# Mutations in a minibinder designed against small ribosomal subunit protein uS11

The target was small ribosomal subunit protein uS11 from the Terrabacteria group.

Target sequence: MATKKATGPKKGQKTRRREKKNVPHGAAHIKSTFNNTIVTITDPQGNVIAWASSGHVGFKGSRKSTPFAAQLAAENAARKAQEHGVKKVDVFVKGPGSGRETAIRSLQAAGLEVGAISDVTPQPHNGCRPPKRRRV

Starting binder sequence: SEYERERAILLIIGNMVLERARALNAEAEEIFALGRQVLAENGLSYEDFDIEILEDYLEMIADIYYLEILAPQQ

Computed backbone of the complex, before any changes:
């Protein structure tokens, strides 16, 4: 099966009000932490178009970082991004969670074309985020 | 729904944080401080949200910004 490579610059950009974007090619950022899976979809400039977390899709407690939770978060974010015209995403994945591959496959299953996939190296944000406390 | 409202608000907040970080040439480690400032300027605080979701979201925003500043610019 031959596949066509979709390339081409956007045309018709004008000085008009920008109330809603049509973003056919964006980026999907997947972060799988111990406590949560977040999927965020951006335009090519890094502006957030849509996002979802496992907590928003109904998961509670320790199950927010499971591969199943990652699937649902990815599906939710993809659905919302498609409302803004997103067709293809380049994926940036980070985190130790086992659900990161599942999240990528879920973006594809939801109807997004997945282009490049990059595993970004974790970087510490020294003292930026309060230390996580274990709740008992 | 309540969750959709929270998601919509944080979408706006995240973009405001990114815009401010770009204008200031901030470091990625400054994103949480900028998040607190942007929330406060809009009459909000961490307590207005599910704290775990907010912190994970701001960490994601920091990661997006970090990748942006690592890329070579013309």
């Amino acid at each position: 099966m031959a596949t066509k490579k979709a390339t081409g610059p956007k045309k018709g950009q004008k000085t008009r009000r920008r109330e809603k974007k049509n973003v056919p090619h964006g980026a999907a950022h997947i972060k799988s932490t111990f406590n949560n899976t977040i999927v965020t979809i951006t335009d090519p400039q890094g502006n957030v178009i849509a996002w979802a977390s496992s907590g928003h899709v109904g998961f509670k407690g320790s199950r927010k970082s499971t591969p199943f939770a990652a699937q649902l978060a990815a599906e939710n974010a993809a659905r919302k991004a498609q409302e803004h015209g997103v067709k293809k995403v380049d994926v940036f994945v980070k985190g130790p969670g086992s659900g990161r591959e599942t999240a990528i496959r879920s973006l594809q299953a939801a109807g997004l074309e997945v282009g490049a996939i990059s595993d970004v190296t974790p970087q510490p944000h020294n003292g930026c985020r309060p230390p996580k406390r274990r709740r008992v | 729904s309540e969750y959709e409202r929270e998601r919509a608000i944080l979408l706006i907040i995240g973009n405001m944080v990114l815009e401010r970080a770009r204008a200031l040439n901030a470091e990625a480690e400054e994103i949480f401080a900028l998040g607190r400032q942007v929330l406060a300027e809009n009459g909000l605080s961490y307590e207005d949200f599910d704290i775990e979701i907010l912190e994970d979201y701001l960490e994601m925003i920091a990661d997006i910004y970090y990748l942006e500043i690592l890329a070579p610019q013309q």

All structures and binding outcomes below were computed from models, not measured.

## 1. E29V+I53M

Binder E29, in helix 2, grazed target N126 and C128, while I53, in helix 3, packed against target W51, G55 and H56. With E29V+I53M included, the binder was predicted to fall far short of the running best, here the starting design. No reliable pose emerged, so neither the new contacts nor the responsible mutation could be identified.

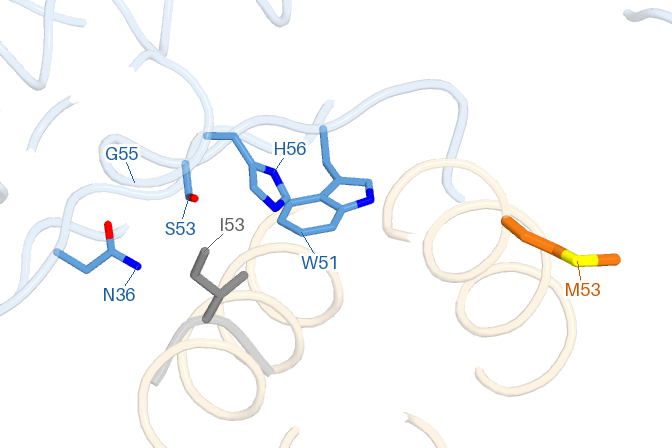
I53M, laid onto the earlier design's pose, near target N36, W51, S53, G55 and H56, with the old side chain gray, the new one orange and target residues blue. Only one of the repeated predictions is pictured each time, with dashes for its possible hydrogen bonds; the text follows the consensus of the predictions, so the two can differ.

## 2. N15A+L18K

In helix 1, binder N15 packed against target V48 and hydrogen-bonded to its backbone, and L18 lightly touched target G46 and V48. Predicted binding for N15A+L18K was sharply down on the running best. K18 hydrogen-bonded to the target G46 backbone, but A15 had no stable contact, and binder E4 lost its salt bridge to target K80. Removing the N15 amide may have loosened helix 1.

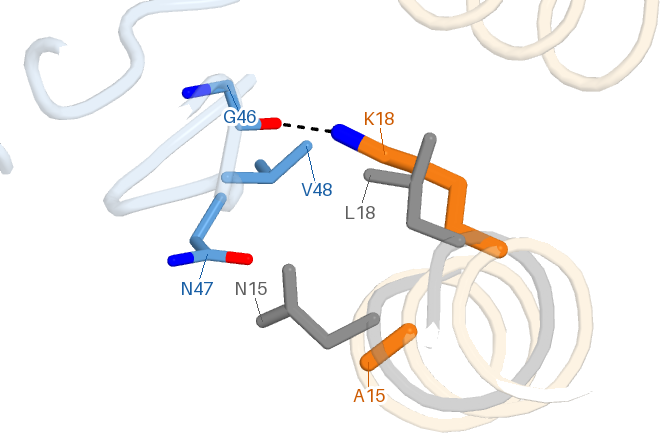
N15A and L18K beside target G46, N47 and V48.

## 3. E59Y+I64Q

In helix 3, binder E59 formed salt bridges with target K31 and R129, and I64 packed against target H29. Built from the running best, the E59Y+I64Q mutant was modelled as a much weaker binder. Y59 packed against target K31 and C128, while Q64 stayed on H29 and hydrogen-bonded to the G46 backbone. These contacts apparently could not replace a carboxylate between basic side chains.

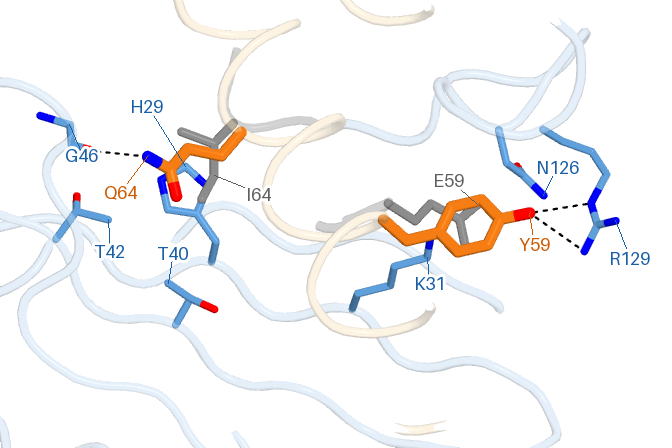
E59Y and I64Q near target H29, K31, G46 and R129.

## 4. E55R+D56E

Binder E55, in helix 3, brushed target R129 and P130. Its neighbor D56 hydrogen-bonded to target N36, packed against I38 and formed a salt bridge with R129. Versus the running best, E55R+D56E was probably an equally good binder in the model. The pose shifted, leaving R55 without a stable partner and E56 bonded to target N36 but no longer paired with R129. A new hydrogen bond from binder E6 to target H56 may have helped offset the losses.

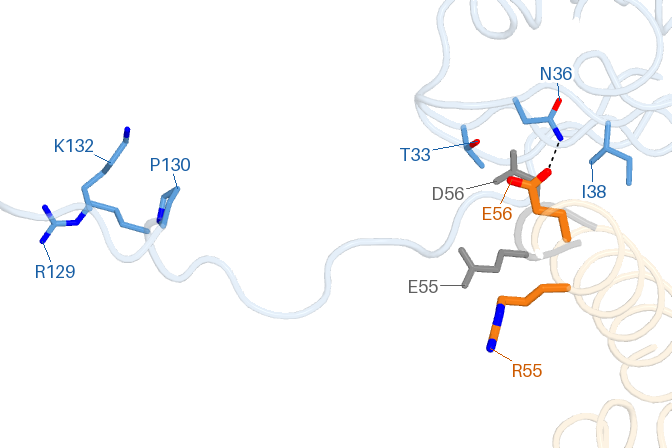
E55R and D56E near target N36, I38, R129 and P130.

## 5. R7A+M60V

Binder R7, in helix 1, packed against target W51, H56 and the like-charged K80, and hydrogen-bonded to H56, N76 and, through the backbone, W51. Binder M60, in helix 3, lay across target H29, I30, K31, I38 and T40. The affinity of R7A+M60V was estimated to be higher than that of the running best, and both mutations were carried forward.

A7 kept the packing and backbone bond with target W51, and V60 covered target K31, I38 and T40. Binder E6 gained a hydrogen bond to target H56, while binder E4 lost its salt bridge. Relief of repulsion from target K80, or a better fit of the compact valine against the target's strands, could explain the gain.

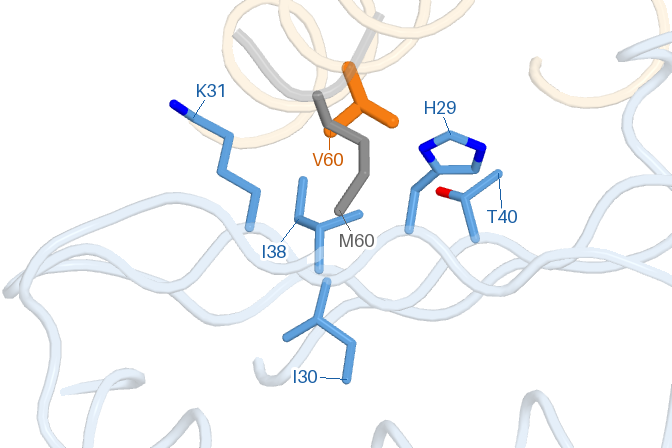
M60V against target H29, I30, K31, I38 and T40.

## 6. L67Y+E68Q

Late in helix 3, binder L67 packed against target F92 and V120, and E68 just reached target Q45. When L67Y+E68Q was assessed, it outperformed the running best in the prediction and replaced it.

Y67 retained both hydrophobic partners. Q68 hydrogen-bonded to target H29, T42 and the D43 backbone and packed against G46, while binder E29 now packed against target C128. An aromatic ring may suit the patch at target F92, and an amide can both donate and accept hydrogen bonds, although neither mutation was tested alone.

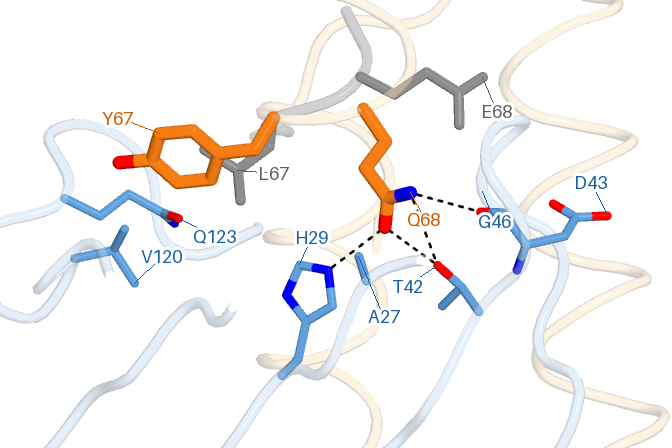
L67Y and E68Q near target H29, T42, D43, G46 and V120.

## 7. L11M+E59W

Binder L11, in helix 1, packed against target V48 and W51, and E59 now formed salt bridges with target K31, K94 and R129. Carrying L11M+E59W, the binder was expected to underperform the running best. M11 kept the same partners, whereas W59 packed against target K31, N126 and R129 with no charge pairing. The missing salt bridges were the likelier cause.

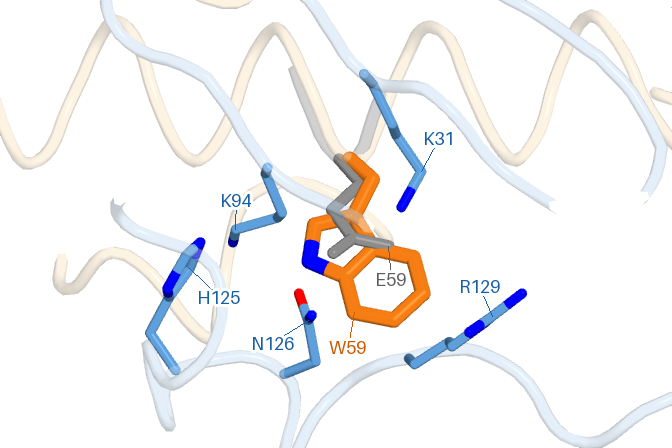
E59W among target K31, K94, N126 and R129.

## 8. L10F+D50E

Binder L10, in helix 1, rested on target W51, and the loop residue D50 had no lasting target contact. For L10F+D50E, computed binding was down relative to the running best. F10 still packed against target W51, E50 remained unengaged, and binder E29 lost its packing with target C128. These small differences did not clearly explain the decline.

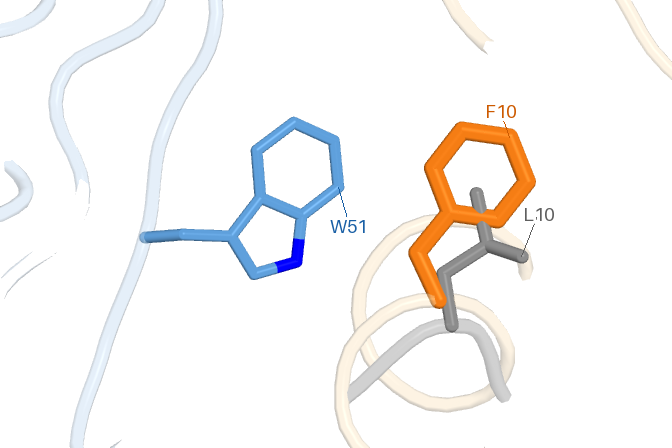
L10F beside target W51.

## 9. D56Y+Q68E

Binder D56 packed against target K31 and I38 and formed a salt bridge with R129, while Q68 bonded to target H29, T42 and the D43 backbone. The D56Y+Q68E mutant, derived from the running best, was predicted to be the weaker binder by a wide margin.

In a shifted pose, Y56 packed against target N36 and I38 without the salt bridge, and binder E59 lost its pairing with target K94. E68 kept the bonds to target H29 and T42 but not to the D43 backbone, perhaps because a carboxylate cannot donate to a carbonyl. Either mutation could have contributed.

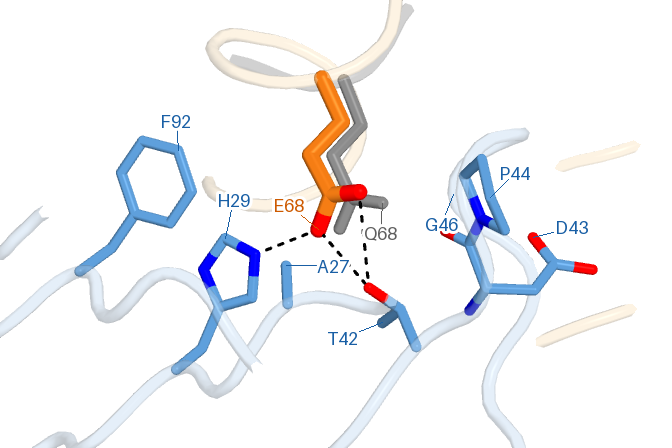
Q68E near target H29, T42, D43 and G46.

## 10. L18K+I31F

Binder L18 skimmed target G46 and V48, and I31, in helix 2, made slight contact with target G127. Against the running best, L18K+I31F was probably a far weaker binder according to the model. K18 packed against target G46 and bonded to its backbone, F31 found no stable partner, and binder R22 lost its hydrogen bond to target N47. Both L18K mutants fared poorly, suggesting that lysine was unsuitable here even with N15 intact.

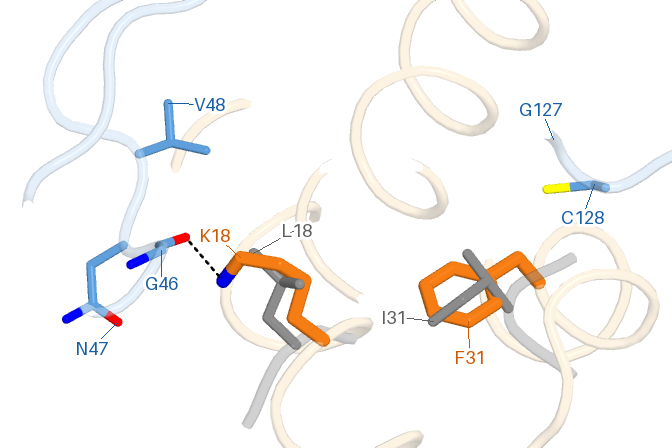
L18K and I31F near target G46, N47, V48, G127 and C128.

## 11. D63S+Y67S

In helix 3, binder D63 formed a salt bridge with target K94, and Y67 covered target F92 and V120. The affinity of D63S+Y67S was estimated to be far below that of the running best. S63 offered target K94 only a hydrogen bond, and S67 merely grazed target H29. Binder Y66 also lost its packing with target H125. Giving up both charge pairing and hydrophobic cover probably weakened this end of the helix.

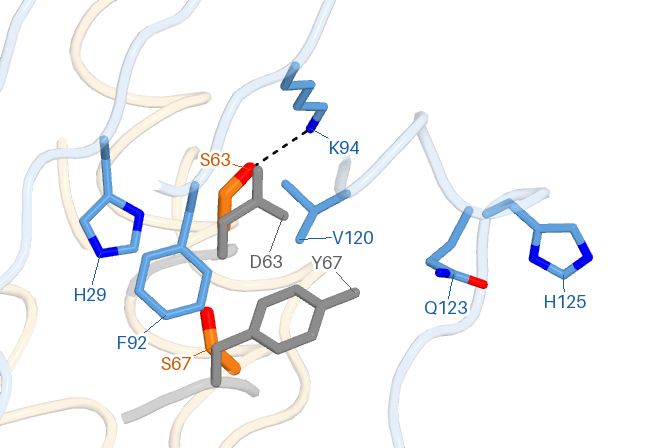
D63S and Y67S near target H29, F92, K94 and V120.

## 12. L11M+L18W

Binder L11 sat against target V48 and W51, with L18 at the edge of target G46 and V48. On assessment, L11M+L18W was predicted to perform far worse than the running best. M11 preserved its contacts, and W18 packed along target Q45, G46 and N47 and hydrogen-bonded to N47. However, the binder lost the bonds from R22 to target N47 and from Q68 to target T42, along with Y67 packing on target F92. The bulky indole may have displaced these neighbors.

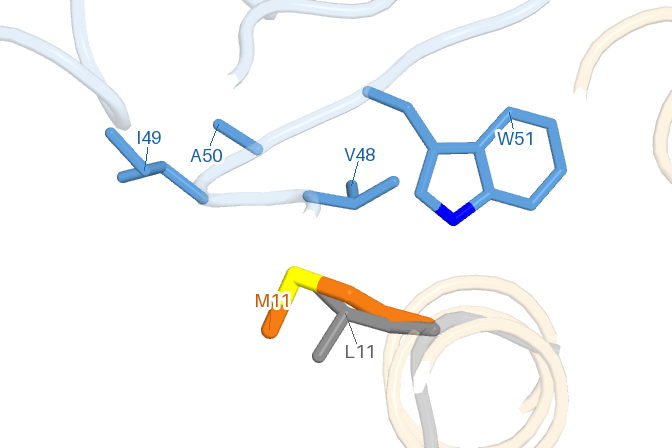
L11M beside target V48, I49, A50 and W51.

## 13. F32E+E52Q

Binder F32, in helix 2, packed along the target loop from G127 to P130 and shared a backbone hydrogen bond with G127. Binder E52, in helix 3, lightly touched target N35, R129 and K132. Modelled binding for F32E+E52Q was level with the running best, which was retained. E32 made no stable contact, and Q52 only brushed target N35 and K64. The extensive F32 packing thus appeared dispensable, possibly because this target loop was flexible.

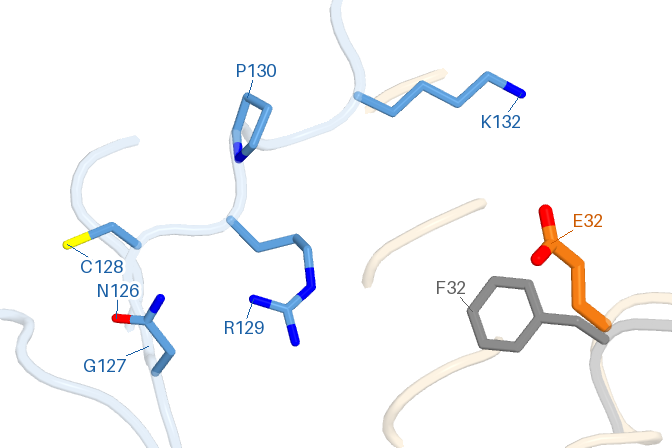
F32E beside target G127, C128, R129 and P130.

## 14. A28S+E29D

In helix 2, binder A28 packed against target H125 and E29 against target C128. Built from the running best, A28S+E29D was predicted to be neither stronger nor weaker, and was not adopted. Both new residues lacked stable contacts, again suggesting that helix 2 added little through this loop.

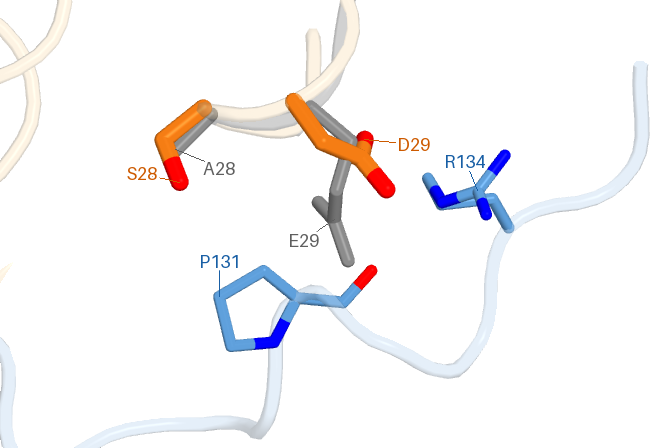
A28S and E29D, with the old binder laid onto the new pose, near target P131 and R134.

## 15. Y3D+I53V

Binder Y3, in helix 1, packed against target H56 and hydrogen-bonded to target K60, while I53 rested on target W51. Versus the running best, Y3D+I53V was expected to bind about equally well, and the running best stood. D3 stayed against target H56 without the K60 bond, and V53 still reached W51, although binder L11 lost contact with target V48. Valine, β-branched and hydrophobic like isoleucine, apparently sufficed at position 53.

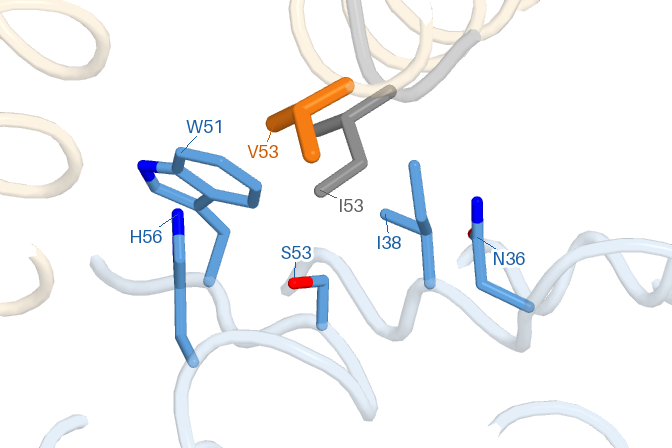
I53V near target N36, I38, W51, S53 and H56.

## 16. D50E+Y67M

Binder D50 had no persistent target partner, and Y67 packed against target F92 and V120. The estimated affinity of D50E+Y67M was much lower than that of the running best. E50 stayed unengaged and M67 kept both partners, but binder Q68 lost its bonds to target H29, T42 and the D43 backbone. The tyrosine ring may have helped position Q68, although D50E, present in both this mutant and mutant 8, could not be excluded as a cause.

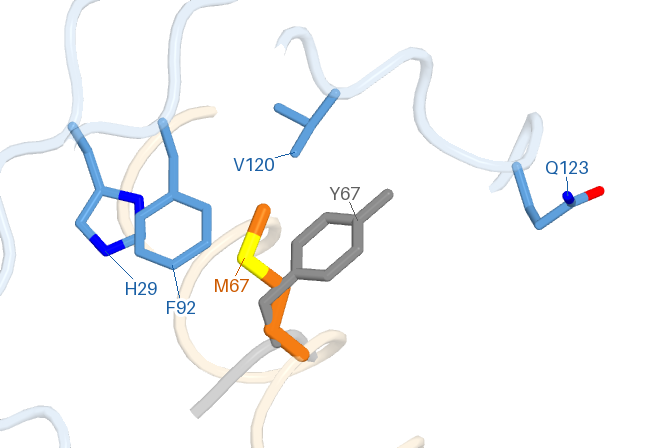
Y67M near target H29, F92, V120 and Q123.

## 17. L18F+E59R

Binder L18 made marginal contact with target G46 and V48, and E59 paired with target K31, K94 and R129. Once assessed, L18F+E59R underperformed the running best in the model. F18 packed against target Q45 and G46, and binder R22 again lost its bond to target N47. R59 formed no salt bridges and placed a positive charge beside target K31, a plausible source of repulsion.

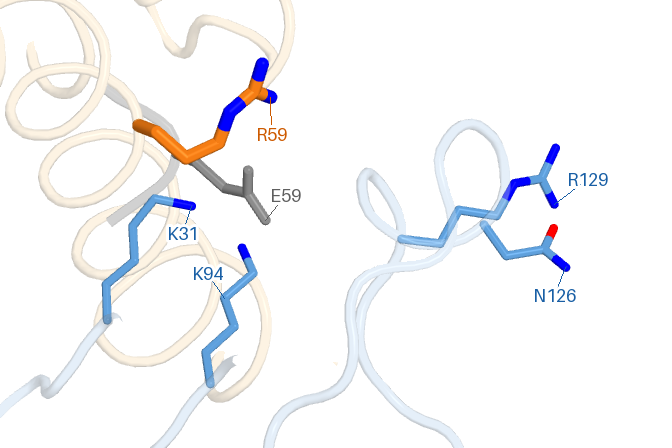
E59R among target K31, K94, N126 and R129.

## 18. I53P+E59W

Binder I53 packed against target W51, and E59 engaged the basic cluster of target K31, K94 and R129. With I53P+E59W present, the binder was predicted to trail the running best by a large margin. The pose shifted, P53 only grazed target N36 and K64, and W59 packed against target K31, C128, R129 and P130 without salt bridges. The drop exceeded that of the earlier E59W mutant, consistent with proline also distorting helix 3.

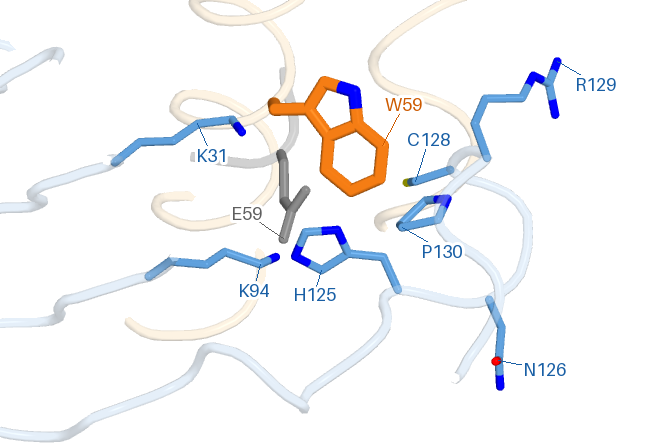
E59W near target K31, K94, C128, R129 and P130.

## 19. D56W+Y57V

In helix 3, binder D56 packed against target K31 and I38 and paired with R129, while Y57 lay against target W51. Predicted binding for D56W+Y57V was far down on the running best. W56 touched only target I38, V57 had no stable contact, and binder E59 lost its salt bridge to target K94. As with D56Y, a bulky aromatic may have disturbed the acidic face of the helix, here compounded by lost packing on target W51.

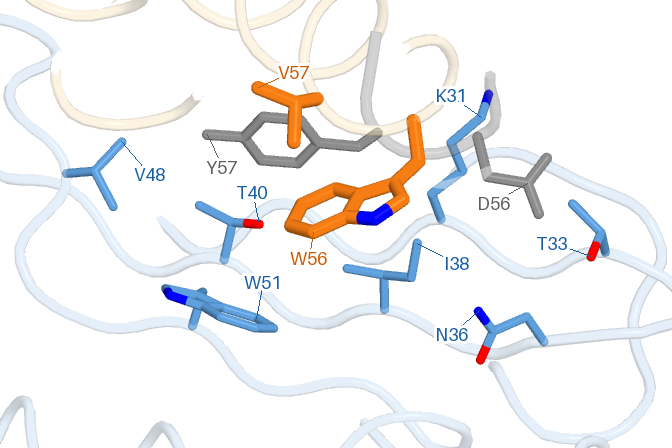
D56W and Y57V near target K31, N36, I38 and W51.

## Final design and target preferences

The best design was mutant 6, carrying R7A+M60V+L67Y+E68Q. It was predicted to bind far better than the starting design, with a confidently modelled interface.

Final binder sequence: SEYEREAAILLIIGNMVLERARALNAEAEEIFALGRQVLAENGLSYEDFDIEILEDYLEVIADIYYYQILAPQQ

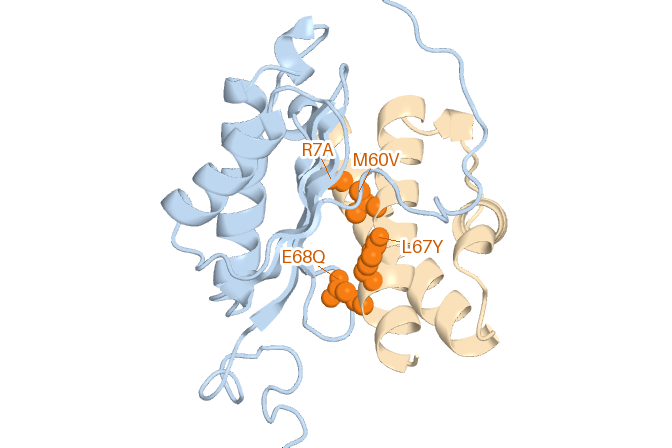
The final complex, with the target pale blue, the binder pale orange and the side chains that differ from the start shown as orange spheres.

Since mutations were made in pairs, the role of each position remained an inference. The predictions favored an acidic face on helix 3, with binder D56, E59 and D63 meeting target K31, K94 and R129. They also favored hydrophobic packing around target W51 from binder A7, L10, L11, Y57 and isoleucine or valine at 53, with N15 bonding to the target V48 backbone. Compact V60 suited target K31 and T40. Aromatic Y67 over target F92 and V120 was favored together with the Q68 amide, which bonded to target H29, T42 and the D43 backbone.

The predictions disfavored mutants with aromatics at binder position 56 or 59, arginine at 59, lysine or aromatics at 18, proline at 53, or serine or methionine at 67. Changes at binder positions 3, 28, 32, 52 and 55, and the conservative E29D and D56E, appeared tolerated but brought no predicted gain.